The target is a TerB family tellurite resistance protein from Myxococcota.

Target sequence: MKIDDLEAHEKLALGGLIRVLIRVDGSFSEAEEEALNAVAEDIGGADALWRVISQSAQELRDDDAIRENAQKVVRPEARTMIRETLEGIALAETIEPSEQRLLDWVDETWGLKS

Starting minibinder sequence: SGEEREIRQQDAVLLLRYLRRLYRGLGLTDEDIDRVFRQVIGGRPAFEATLDEYHEIKARMDAAVKAKQ

All structures and binding outcomes here are computed predictions, and none has been measured.

## Design 1: L14W

With L14W, predicted binding weakens sharply. In the starting design, L14 on the binder's first helix rests against target I22 and F28. With tryptophan there, the binder cannot be placed reliably on the target. The indole is probably too bulky for a hydrophobic spot that accommodates leucine. The starting sequence remains the working design.

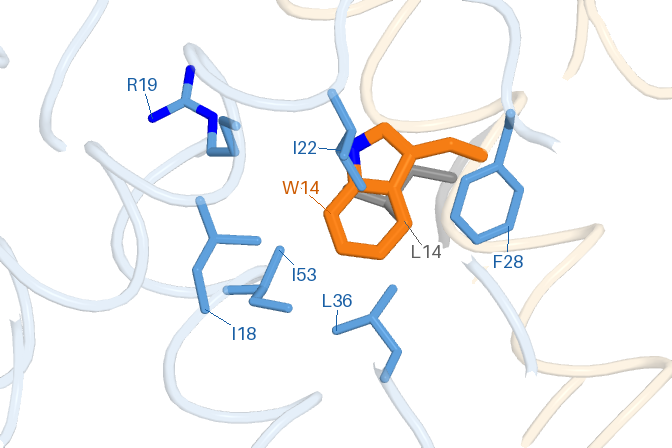
L14W, with the old side chain in gray, the new one in orange and target residues, including I22 and F28, in blue. Throughout, dashed lines are the polar contacts of just the one model drawn; a bond that most other predictions lack is treated as absent in the text.

## Design 2: L15T

For L15T, the prediction in brief is much worse. Binder L15, also on helix 1, lies against target W50, I53 and S54, and its backbone hydrogen-bonds to W50. The threonine variant has no dependable bound model. Threonine is shorter, more polar and less suited to a helix, so it may cover this patch poorly. Leucine stays.

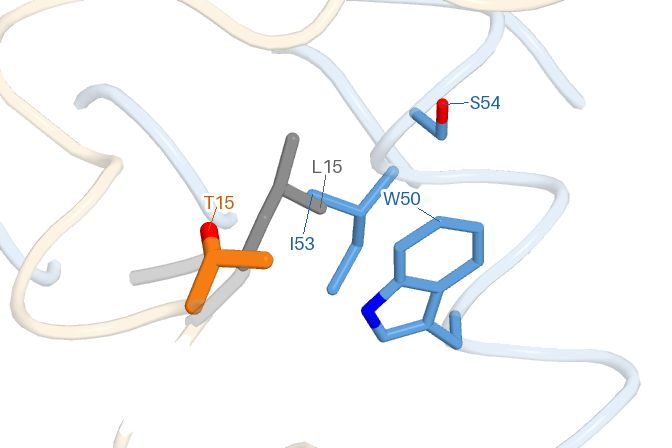
L15T laid onto the earlier design's pose, beside target W50, I53 and S54.

## Design 3: D62W

The expected consequence of D62W is essentially preserved binding. Binder D62, on helix 3, sits near the like charge of target D47. Tryptophan removes that pairing but forms no lasting contact of its own, while binder E4 now lies near target D62. One repulsion may offset the other, or neither may matter much. The replacement is not kept.

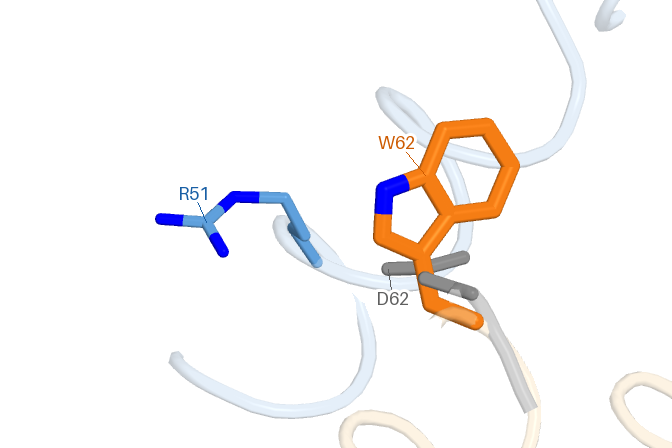
The binder's D62W replacement, shown with target R51.

## Design 4: Y18M

Following Y18M, the target is predicted to be bound far better than by the working design. Binder Y18, on helix 1, touches target L36, A46, L49 and W50 and hydrogen-bonds to the A46 backbone. Methionine gives up A46, keeps the other neighbors and reaches target I53. A flexible, nonpolar chain seems to fit this hydrophobic pocket well enough to outweigh the lost hydrogen bond.

Elsewhere, binder R8 is no longer close to the like charge of target R61, which may help, while binder L14 and L51 lose touch with target I22 and A57, respectively. Y18M enters the working design.

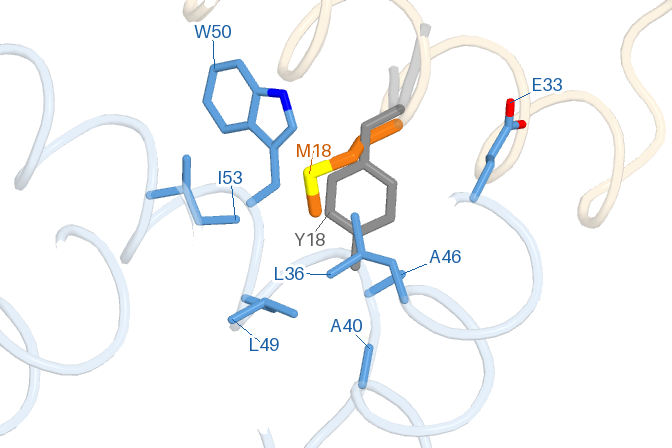
Y18M among target residues including L36, A46, L49, W50 and I53.

## Design 5: K58F

K58F is flagged as probably far looser in predicted binding than the working design. From helix 3, binder K58 forms a salt bridge with target D47 and leans on W50, although it is also near the positive R51. No trustworthy complex emerges with phenylalanine. The ring cannot pair with D47, which suggests that the salt bridge is worth more than relief from R51. Lysine is retained.

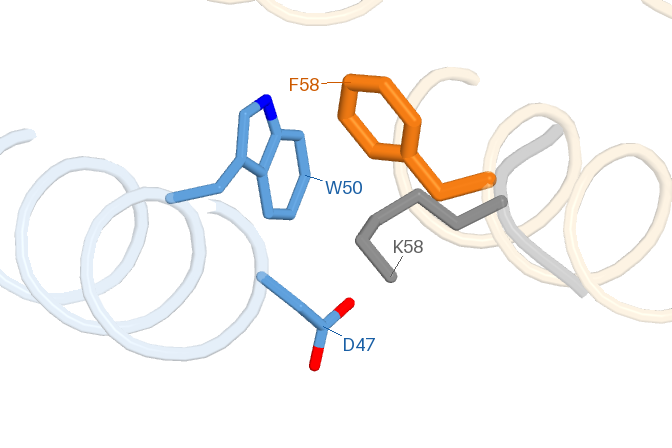
K58F laid onto the earlier design's pose, with target D47 and W50.

## Design 6: R17H

With R17H, modelled binding holds about steady. Binder R17, on helix 1, contacts target F28, hydrogen-bonds to its backbone and forms a salt bridge with E33. Histidine keeps only the packing against F28, and binder R21 also loses its bridge to E33. Gains elsewhere may compensate: binder L14 and L51 regain target I22 and A57, and binder H55 hydrogen-bonds to target S54. The working design keeps arginine.

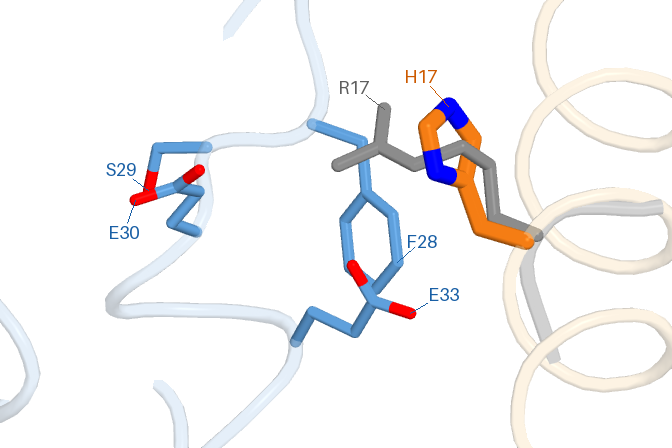
R17H next to target F28, S29, E30 and E33.

## Design 7: L15S

Summed up briefly, L15S is predicted to be far worse. The model no longer settles on a convincing bound arrangement. Serine is small and polar and, like threonine, presumably cannot replace leucine's nonpolar surface against target W50, I53 and S54. The replacement is dropped.

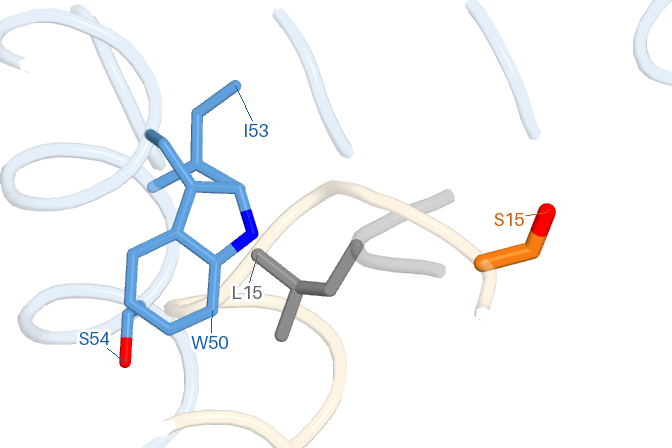
L15S superimposed on the earlier design's pose, with target W50, I53 and S54.

## Design 8: M18W

The computed consequence of M18W is weakened binding. Tryptophan retains methionine's contacts with target L36, L49, W50 and I53, adds N37, A40 and A46, and hydrogen-bonds to N37. A wider footprint need not mean a better fit. Both tyrosine and tryptophan trail methionine, so the pocket may accept a flexible chain more easily than a rigid aromatic ring. M18 stays.

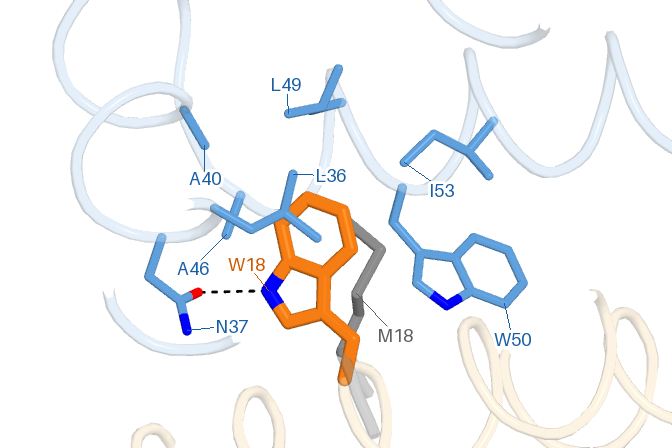
M18W among target residues including L36, N37, W50 and I53.

## Design 9: L19R

Following L19R, the target is expected to be bound much less well than by the working design. Binder L19, on helix 1, is another of the side chains around target W50. With arginine, the binding mode becomes uncertain, plausibly because a long, charged side chain disrupts the nonpolar packing around that ring. Leucine is kept.

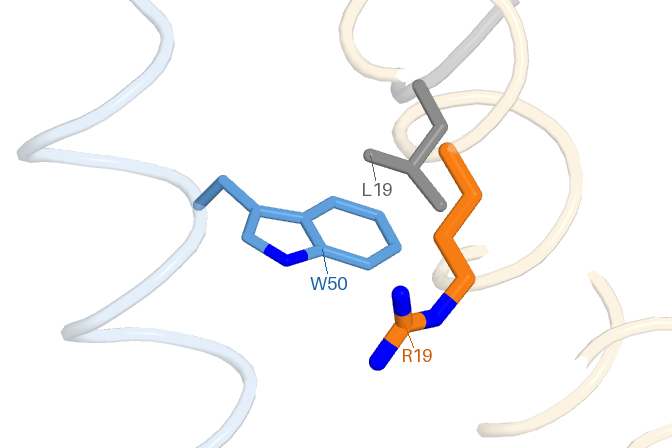
The binder's L19R replacement beside target W50.

## Design 10: L15K

The prediction flags L15K as probably much looser than the working design. Again, no reliable complex is obtained. Lysine has the length that threonine and serine lack, but it brings a charge to the patch formed by target W50 and I53. Together, these variants suggest that binder position 15 needs side-chain bulk that is also nonpolar. L15 remains.

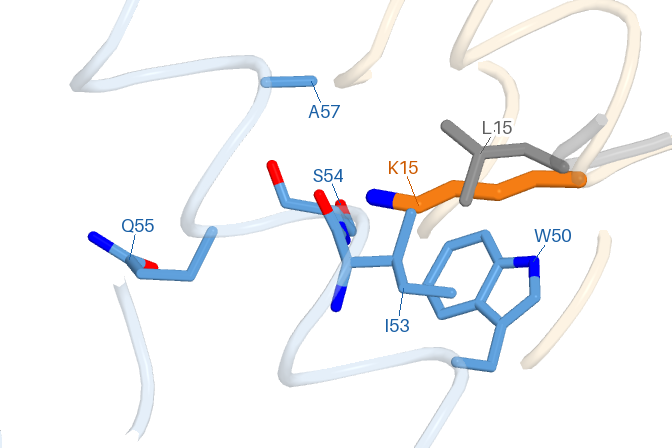
L15K laid onto the earlier design's pose, near target residues including W50, I53 and S54.

## Design 11: L16S

With L16S, predicted binding improves greatly. Neither leucine nor serine at this helix 1 position makes a consistent contact with the target, so direct contacts do not explain the gain. On helix 3, binder L51 regains target A57 and binder H55 hydrogen-bonds to target S54. The smaller residue may let the helices settle differently, though that is only an inference. L16S joins Y18M in the working design.

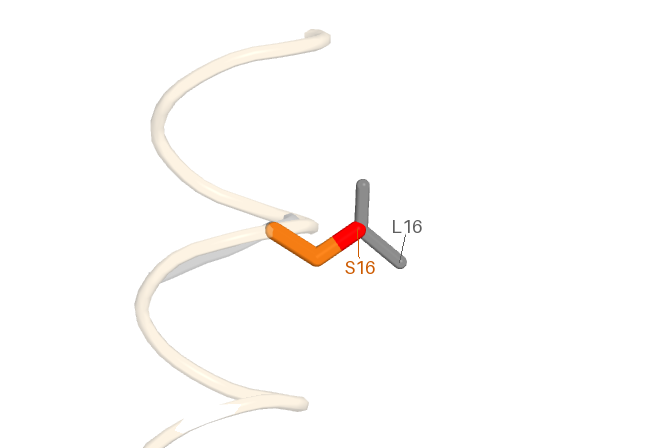
L16S, with no target residue close enough to be drawn.

## Design 12: Y23H

In a word, the forecast for Y23H is neutral. Binder Y23, on helix 1, only grazes target D47, and histidine has no persistent partner on the target. There appears to be little at stake in that contact. The working design is unchanged.

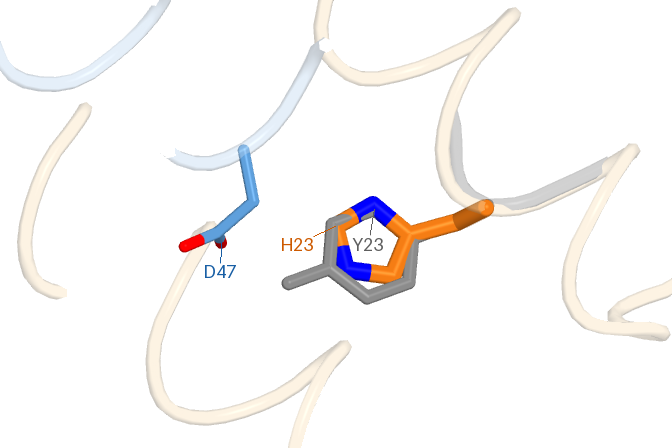
Y23H shown with target D47.

## Design 13: L22K

The modelled consequence of L22K is severely weakened binding. Binder L22, on helix 1, sits against target A46 and D47. Lysine stays on D47 and forms a salt bridge with it, but loses A46. The new charge pair apparently cannot repay the loss of leucine's nonpolar packing. The replacement is not carried forward.

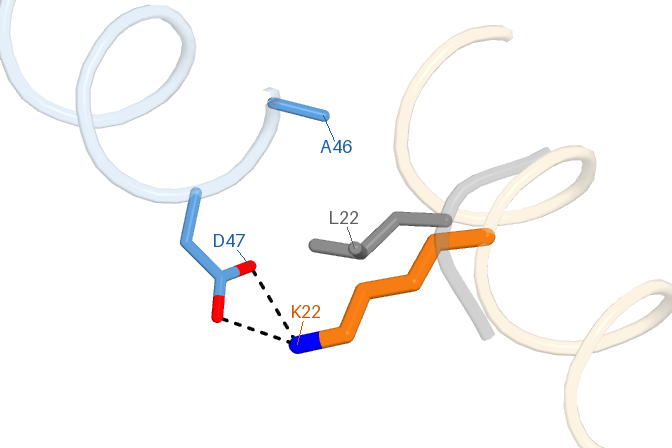
L22K beside target A46 and D47.

## Design 14: Q10D

Following Q10D, the target is predicted to be bound less well than by the working design. Binder Q10, on helix 1, lies against target R23, and aspartate adds a salt bridge to that contact. However, binder I7 loses its hold on target R23 and D62, and binder R8 comes up against the like-charged R23. These neighboring changes may cost more than the bridge provides. Glutamine stays.

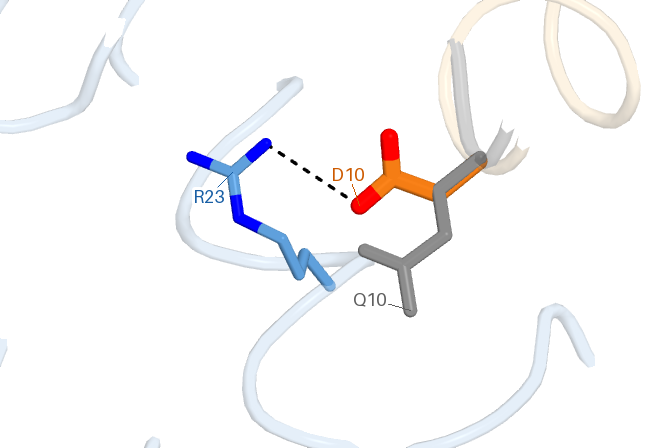
Q10D next to target R23.

## Design 15: Y54L

Y54L is flagged as probably tighter in computed binding than the working design. Both tyrosine and leucine at this helix 3 position press against target W50, and no other contacts change, so they leave the gain unexplained. The more compact leucine might simply fit better beside the indole. Y54L is added to the working design.

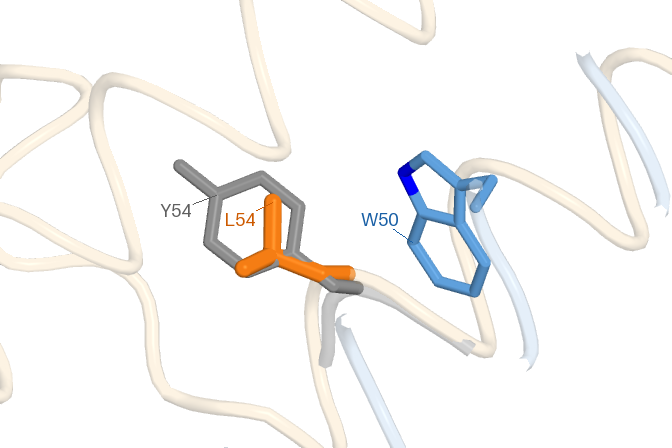
Y54L beside target W50.

## Design 16: Q10A

With Q10A, expected binding stays about level. Alanine still touches target R23, and binder L14 picks up a contact with target R19. Glutamine's amide therefore looks dispensable, and the penalty for aspartate more likely comes from what it introduces than from what it removes. Q10 is retained.

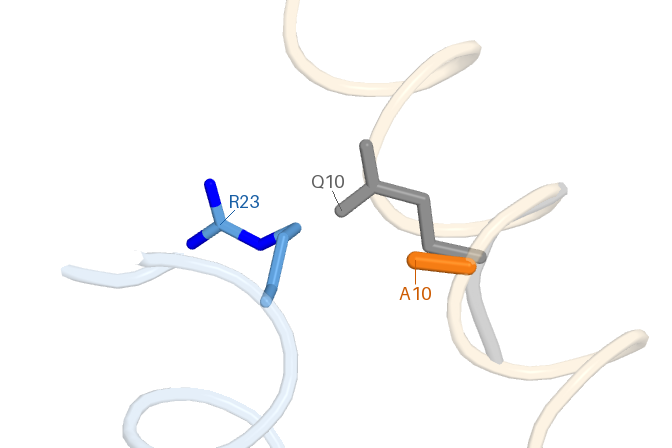
Q10A next to target R23.

## What the target wants

The best design overall carries L16S, Y18M and Y54L, and is predicted to bind far better than the start, with a confidently modelled interface.

Final sequence: SGEEREIRQQDAVLLSRMLRRLYRGLGLTDEDIDRVFRQVIGGRPAFEATLDELHEIKARMDAAVKAKQ

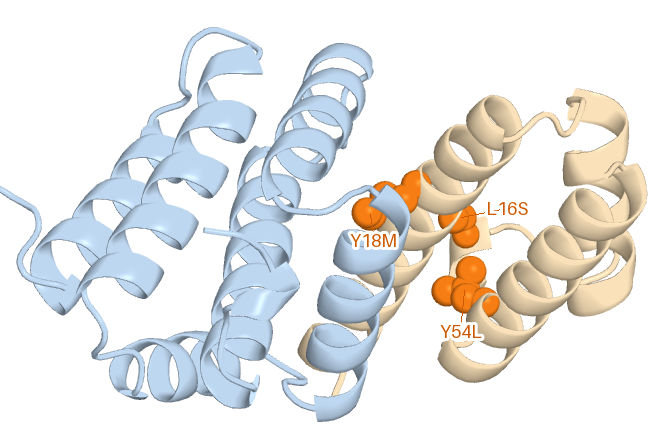
The whole final complex, with the target in pale blue, the binder in pale orange and the side chains changed by L16S, Y18M and Y54L as orange spheres.

The predictions favor a nonpolar interface built around target W50, which binder L15, M18 and L19 meet from helix 1 and L54, H55 and K58 from helix 3. Among the residues tried, they prefer leucine at binder positions 14, 15, 19, 22 and 54, flexible methionine at 18, and lysine at 58 to pair with target D47. Serine is strongly preferred to leucine at 16, despite having no regular contact with the target. Binder D11 and R21 form salt bridges to target R19 and E33, although neither is varied here.

Binder positions 10, 17, 23 and 62 tolerate alanine, histidine, histidine and tryptophan, respectively, with no clear predicted benefit. The predictions argue against large aromatic rings at 14, 18 and 58, small polar residues at 15, positive charges at 15, 19 and 22, and aspartate at 10. They do not favor adding a salt bridge or hydrogen bond at the expense of well-fitted nonpolar packing.